# A nanobody against a WYL domain-containing protein

The target was a WYL domain-containing protein from Candidatus Aeolococcaceae.

Target sequence: MPTHDVTRVIESAVGERQVLRVTYAALDGTTATIEVEPLAIRFNKSKHRVLWVWSRRHGHVEELLWDGIEGAVPTGENFAPRPWIEPES

Starting nanobody, numbered sequentially along the chain: QVQLQESGGGSVQAGGSLKLSCAASGRTSSILLMGWFRQAPGQDREFVATIMSGGATSYADSVKGRFTISRDNAKNTGYLQMNSLKPEDTAVYYCAARDRNTGRLSDGFDYWGQGTQVTVSS

Modelled complex:
């Protein structure tokens, strides 16, 4: 579980459409810092809590496993609303 | 701070099954990932499977469909069910765990067991 502070940052950024720099621990044990547009906090079809993001690097919607989020900092940039549909996972 | 102890290794004929256990002790409440790695003679240690505290899993291609990782967070124990074993699965199997580390930028696993031998004969 992310800390209360990290959770509050993400929830605010979803609501206010703030671009985030996220520190993310993947299932393979690697850690990355990524810039994302946070879209929604949901449960995916496998019943895992996720943050749905638009990945600025990859140009599409991705899921980040909630438990893997180790940090989040607003970049100071906001993003425009975009239509998106939750992908099949 | 966290100690890992593997059990359940042994010898089995090809096509057989084994279940490995990894008991974690110490300050286990911060464990994010539990994983299994293996090392065959003359080879580098290779990834087998991981499971996140929320239950999401990942597997090496060589074991998908044959191996199942699970964890019991209440018992601080991870498991690797190995079915349809092949001679190429012969290796020392290591349990590993990674703490949740808010704010650090480091890769890998923090704690390692001493290993348990799995031998699959044809």
């Amino acid at each position: 579980m992310p800390t209360h502070d990290v959770t509050r940052v993400i929830e605010s950024a979803v609501g206010e459409r703030q671009v985030l720099r996220v520190t993310y621990a993947a299932l393979d044990g690697t850690t990355a810092t990524i810039e994302v547009e946070p879209l929604a906090i949901r449960f995916n079809k496998s019943k895992h809590r996720v943050l749905w993001v638009w990945s600025r690097r990859h140009g599409h919607v991705e899921e980040l496993l909630w438990d893997g989020i180790e940090g989040a900092v607003p970049t100071g940039e906001n993003f425009a609303p975009r239509p998106w549909i939750e992908p099949e996972s | 701070q966290v100690q890992l102890q593997e059990s359940g290794g042994g010898s089995v004929q090809a096509g057989g099954s084994l279940k490995l256990s990894c008991a974690a002790s110490g300050r286990t409440s911060s464990i994010l990932l539990m994983g299994w790695f293996r090392q065959a003679p003359g080879q580098d240690r290779e990834f087998v499977a991981t499971i996140m505290s929320g239950g999401a899993t990942s597997y090496a291609d060589s074991v998908k469909g044959r191996f199942t990782i699970s964890r019991d967070n209440a018992k601080n124990t991870g498991y690797l069910q190995m079915n349809s074993l092949k001679p190429e699965d012969t290796a020392v199997y290591y349990c590993a765990a990674r703490d949740r580390n808010t704010g650090r930028l480091s890769d890998g696993f923090d704690y390692w067991g001493q290993g348990t031998q799995v031998t699959v004969s044809s």

Every structure and every effect on binding here was computed, not measured.

## The loops facing the target's Leu27 and Gly29

Round one changed the binder's serine 58 to proline and glycine 108 to arginine, and the predicted complex was far weaker than the starting design, our reference. Ser58 had rested against the target's Leu27, and Gly108 had made a backbone-to-backbone hydrogen bond with its Gly29. No reliable pose emerged, and either replacement could have been responsible.

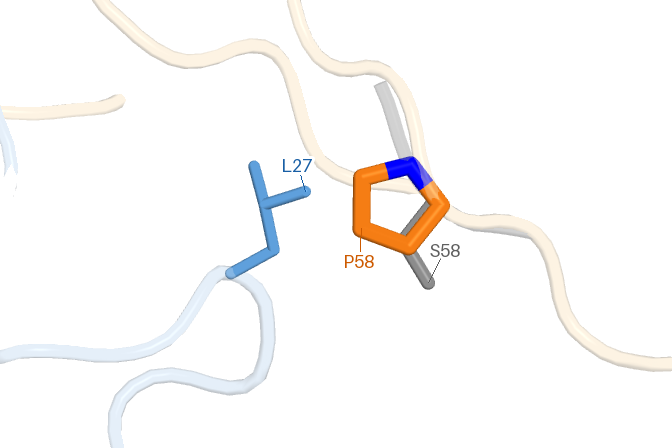
Serine 58 to proline on the earlier pose, with the old side chain gray, the new one orange and the target's Leu27 blue. These views use one predicted model apiece and draw its polar contacts as dashes; the text counts only contacts that most of the models share.

With leucine 32 to valine and threonine 50 to isoleucine, the modelled interaction was strongly disfavoured. Leu32 had leaned on the target's Asp67, while Thr50 had packed against its Leu27 and hydrogen-bonded to that residue's backbone. Isoleucine lacks threonine's hydroxyl, which may have mattered, but the variant could not be placed with confidence.

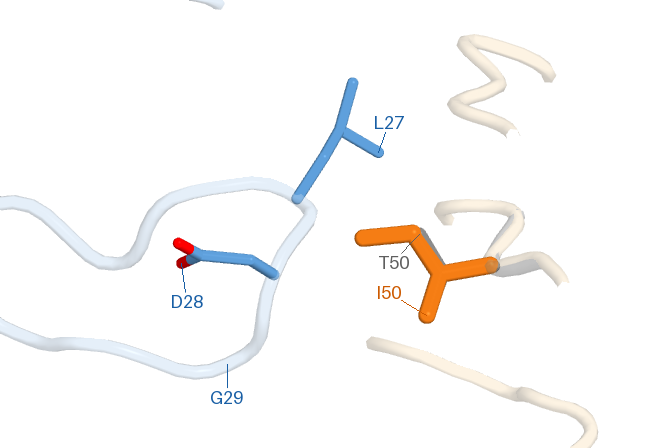
Threonine 50 to isoleucine on the earlier pose, beside the target's Leu27, Asp28 and Gly29.

Next came threonine 102 to serine and serine 106 to asparagine, by the model's reckoning a weaker binder than the reference. In CDR3, Thr102 had grazed the target's Glu70, and the backbone of Ser106 had bonded to its Thr31. Neither position kept a steady contact, and new packing by the binder's Arg98 and Leu105 apparently did not compensate.

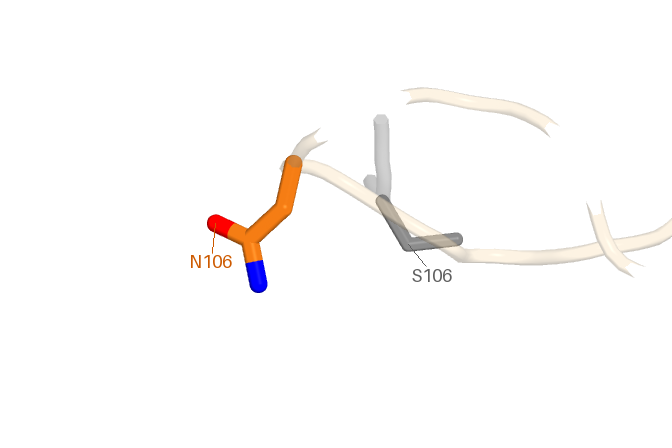
Serine 106 to asparagine, with the old binder on the new pose and no target residue close enough to draw.

The predicted effect of glycine 55 to arginine with serine 58 to proline was much weaker binding. Gly55 had only brushed the target's His48, and again no dependable pose appeared. Proline had now featured in two poor rounds, perhaps because it distorted CDR2 beside the target's Leu27, though it was never tested alone.

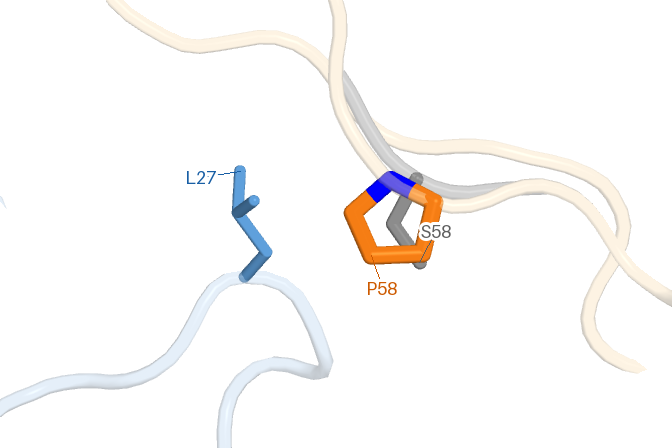
Serine 58 to proline on the earlier pose, next to the target's Leu27.

## CDR1 against the target's Leu27 and Asp67

For leucine 33 to lysine with leucine 105 to isoleucine, the computed verdict was very unfavorable. These leucines had packed on the target's Leu27 and Thr23, respectively. The pose became uncertain, possibly because lysine brought a charge to a greasy contact.

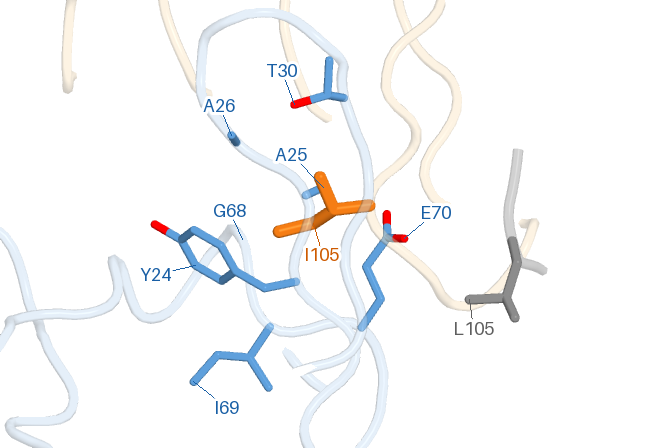
Leucine 105 to isoleucine on the earlier pose, with target residues including Tyr24, Ala25 and Glu70.

When leucine 33 to phenylalanine was introduced alone, the predicted complex was far weaker, with no trustworthy pose. Here the cause was a single replacement. Phenylalanine is hydrophobic too, so I would infer that the contact with the target's Leu27 also depended on size and shape.

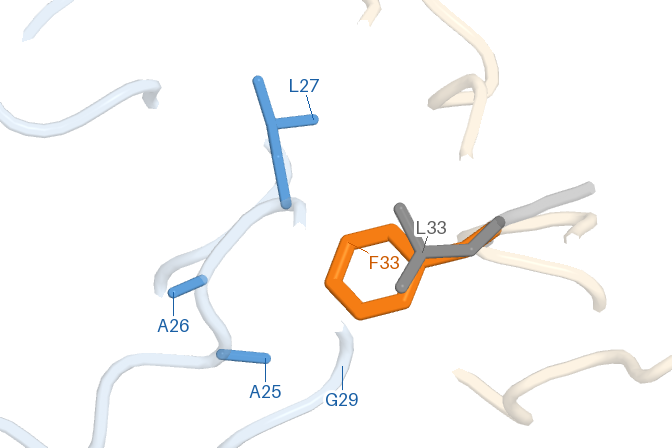
Leucine 33 to phenylalanine, near the target's Ala25, Ala26, Leu27 and Gly29.

Under leucine 32 to phenylalanine and glycine 108 to lysine, the interaction was expected to be heavily disfavoured. Both put more bulk at existing contacts, with the target's Asp67 and Gly29 respectively. Crowding was plausible, but there was no settled pose to confirm it.

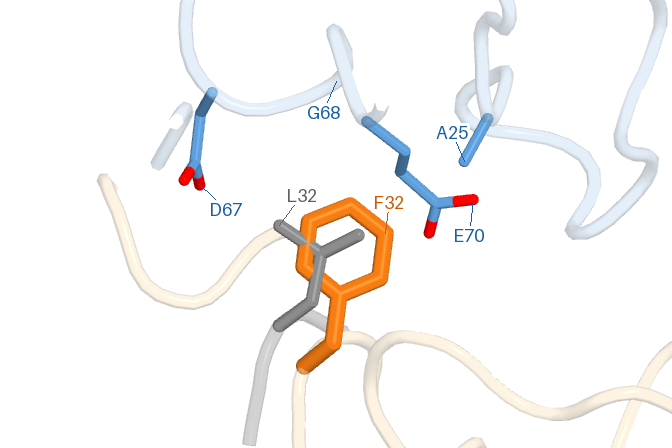
Leucine 32 to phenylalanine, near the target's Ala25, Asp67, Gly68 and Glu70.

Round eight paired leucine 32 to phenylalanine with aspartate 107 to histidine, and the model judged it a much weaker binder than the reference. Asp107 had packed on the target's Thr30 and bonded to the backbone of its Thr31. Placement was again unreliable, and either new ring might have fitted poorly.

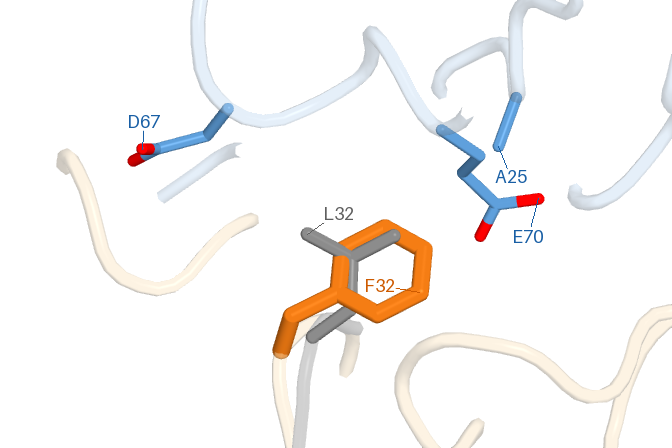
Leucine 32 to phenylalanine on the earlier pose, with the target's Ala25, Asp67 and Glu70.

## Binder positions 107 and 54

The expected effect of threonine 57 to isoleucine with aspartate 107 to proline was weaker binding. Position 57 skimmed the target's Leu27 both before and after. Pro107, however, only grazed the target's Gly29 and Thr30, and the bond to its Thr31 was gone, making proline the likelier cause.

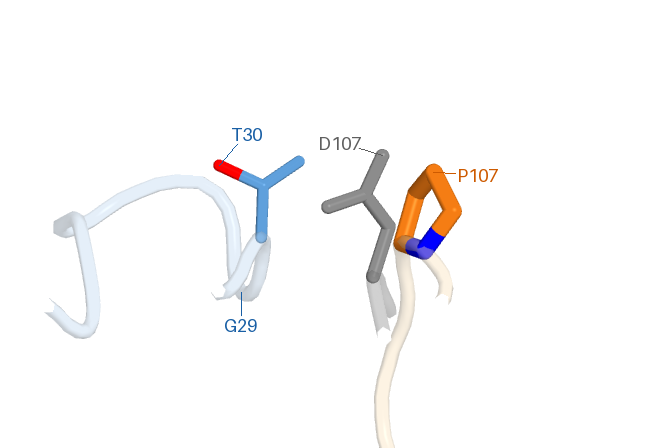
Aspartate 107 to proline near the target's Gly29 and Thr30, with the old binder on the new pose.

Leucine 32 to isoleucine with glycine 54 to serine drew a strongly unfavorable prediction. Both original residues had met the target's Asp67, Leu32 by packing and Gly54 through a backbone hydrogen bond. Without a credible pose, the contacts could not explain the drop. After ten rounds, the starting design was still the reference.

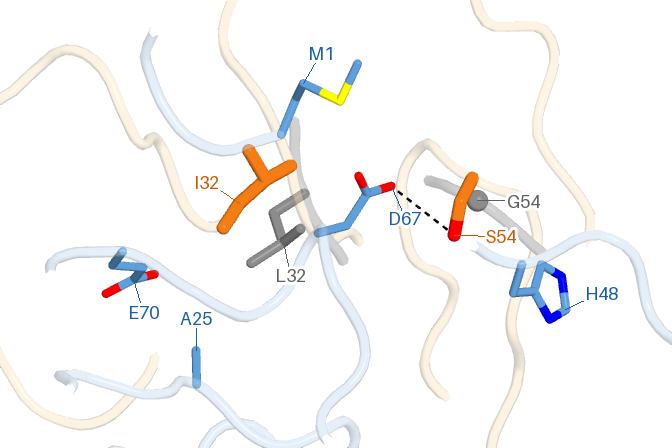
Leucine 32 to isoleucine and glycine 54 to serine, with target residues including His48, Asp67 and Glu70.

When glycine 54 to alanine and aspartate 107 to asparagine were introduced, the modelled complex was tighter. Ala54 kept the backbone bond to the target's Asp67 and added packing there, presumably through its methyl group, while the binder's Ser53 gained a backbone bond to the same aspartate. Asn107 still packed on the target's Thr30 but lost the bond to its Thr31, and the binder's Arg100 lost its bond to the target's Met1. Neither replacement could take sole credit, and both entered the new reference.

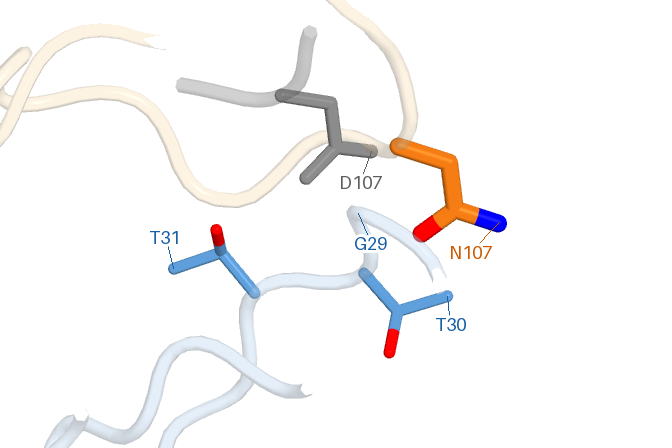
Aspartate 107 to asparagine, beside the target's Gly29, Thr30 and Thr31.

## CDR3 along the target's Gly29 to Thr33

With serine 30 to asparagine and arginine 98 to lysine, the predicted interaction was favoured. Binder position 30 had no steady contact in either form. Arg98 had hydrogen-bonded to the target's Thr31 and formed a salt bridge with its Glu70, whereas Lys98 packed on its Gly29 and bonded to that backbone. The binder's Leu105 also gained packing on the target's Thr31. Perhaps the slimmer lysine let the loop settle closer, outweighing the lost salt bridge. Both replacements were carried forward.

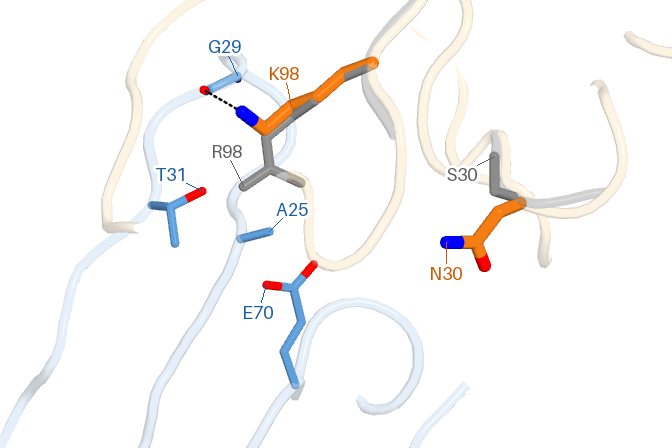
Arginine 98 to lysine and serine 30 to asparagine, with the target's Ala25, Gly29, Thr31 and Glu70.

Asparagine 107 to aspartate with glycine 108 to asparagine gave, by the model's reckoning, a far weaker binder than the reference. In that reference, Asn107 had packed on the target's Thr30 and regained the bond to its Thr31, and Gly108 had paired with its Gly29. The pose shifted, both positions lost contact, and the binder's Arg100 and Ser106 lost contacts too. Since aspartate had been tolerated at the start, I suspect the loss of glycine, whose lack of a side chain lets backbones approach closely.

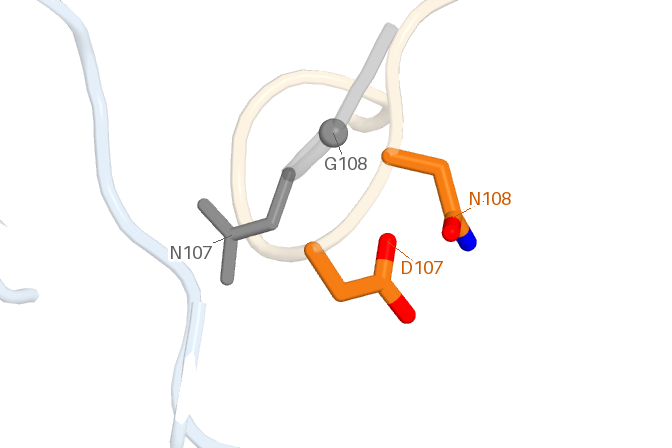
Asparagine 107 to aspartate and glycine 108 to asparagine, with the old binder on the new pose and no target residue within drawing range.

The predicted effect of leucine 105 to aspartate, on its own, was stronger binding. Leu105 had packed on the target's Thr31 and Ala32. Asp105 kept the Ala32 contact and hydrogen-bonded to both the backbone and the side chain of the target's Thr33. A carboxylate can accept bonds that leucine cannot, which seemed to suit this polar stretch of strand. In this comparison the binder's Ser106 and Asn107 lost bonds to the target's Thr31, and Arg100 lost packing on its Met1, yet the variant became the reference.

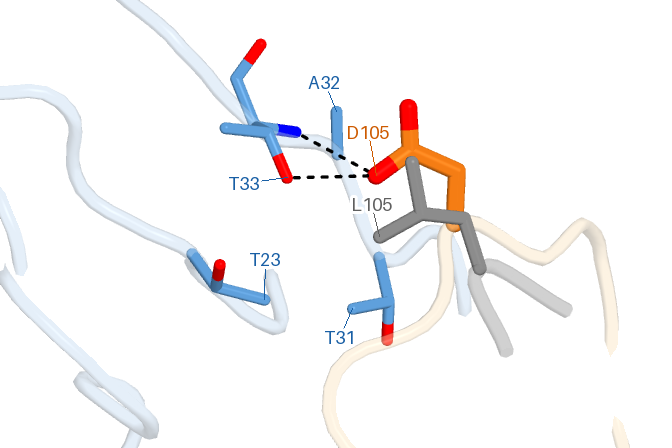
Leucine 105 to aspartate, with the target's Thr23, Thr31, Ala32 and Thr33.

## Around the target's Leu27, Leu65 and Glu70

For leucine 33 to aspartate with asparagine 101 to leucine, the computed verdict was very unfavorable, and no clear pose was found. Asn101 had bonded to the target's Glu70 through its backbone, which leucine could in principle also do. Suspicion therefore fell on Asp33, another departure from the leucine that had fitted against the target's Leu27.

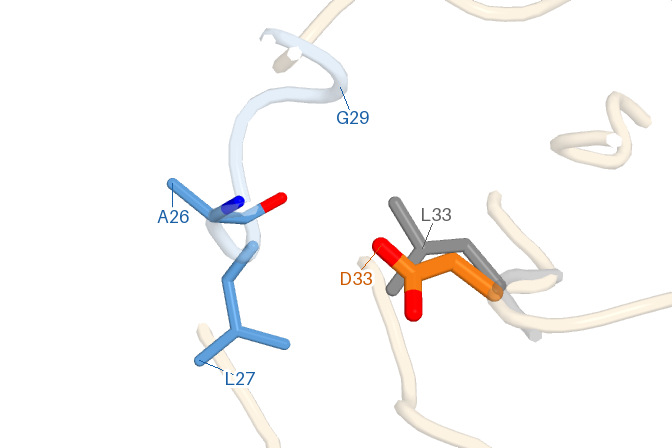
Leucine 33 to aspartate on the earlier pose, near the target's Ala26, Leu27 and Gly29.

When alanine 56 to arginine and asparagine 107 to tyrosine were introduced, the predicted complex was far weaker. Ala56 had nestled against the target's His48 and Leu65, while Asn107 by now only brushed its Gly29 and Thr30. Either large side chain may have been too much, but the pose was too uncertain to say.

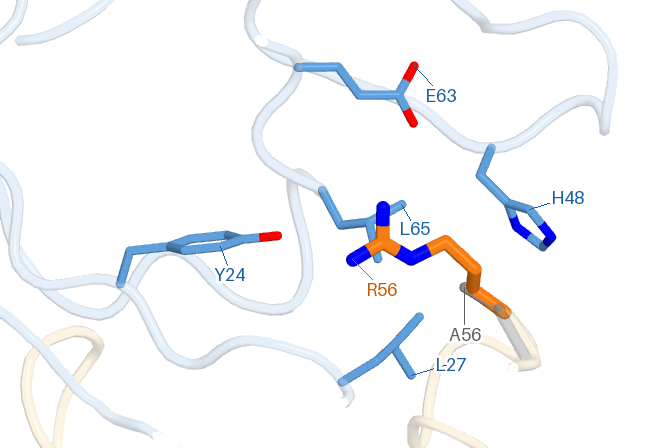
Alanine 56 to arginine on the earlier pose, with target residues including Leu27, His48 and Leu65.

Under threonine 102 to serine alone, the modelled interaction was essentially unaffected, and the reference stayed. Only a glancing contact with the target's Glu70 disappeared. That hinted that serine 106 to asparagine had caused the drop in round three, although the surrounding design had since changed.

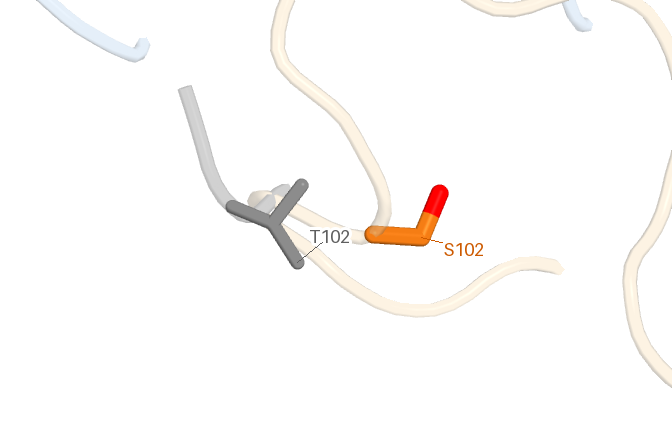
Threonine 102 to serine, with the old binder on the new pose and no target residue near enough to show.

## What the target asks of a binder

The best design came from round fourteen and carried Asn30, Ala54, Lys98, Asp105 and Asn107. It was predicted to bind far better than the start, with a confidently modelled interface.

Final sequence: QVQLQESGGGSVQAGGSLKLSCAASGRTSNILLMGWFRQAPGQDREFVATIMSAGATSYADSVKGRFTISRDNAKNTGYLQMNSLKPEDTAVYYCAAKDRNTGRDSNGFDYWGQGTQVTVSS

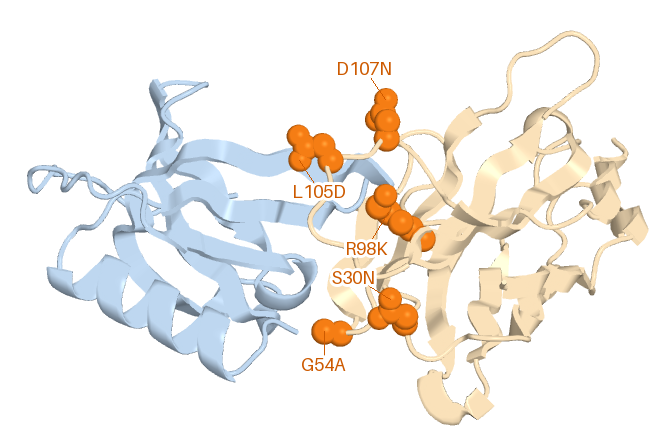
The final complex, with the target pale blue, the binder pale orange and the changed side chains as orange spheres.

The predictions favored a close fit around the target's Leu27, supplied by the binder's Leu33, Thr50, Met52 and Ser58, with a small Ala56 against the target's His48 and Leu65. The target's Asp67 was held by hydrogen bonds from Ser53 and Ala54, packing from Leu32 and Met52, and a salt bridge from Arg100.

Along the target's Gly29 to Thr33, the predictions favored polar and backbone contacts: lysine at 98, aspartate at 105, glycine at 108, and Ser106, whose backbone paired with the target's Thr31 in the final model. The hydrogen-bond acceptor at 105 was the only gain traced to a single replacement.

They argued most directly against an aromatic ring at binder position 33. With less certainty, because these replacements came in pairs, they also disfavored charge at 33, replacing Leu32, Thr50, Ser106 or Gly108, proline at 58 or 107, and bulky side chains at 55, 56 or 107.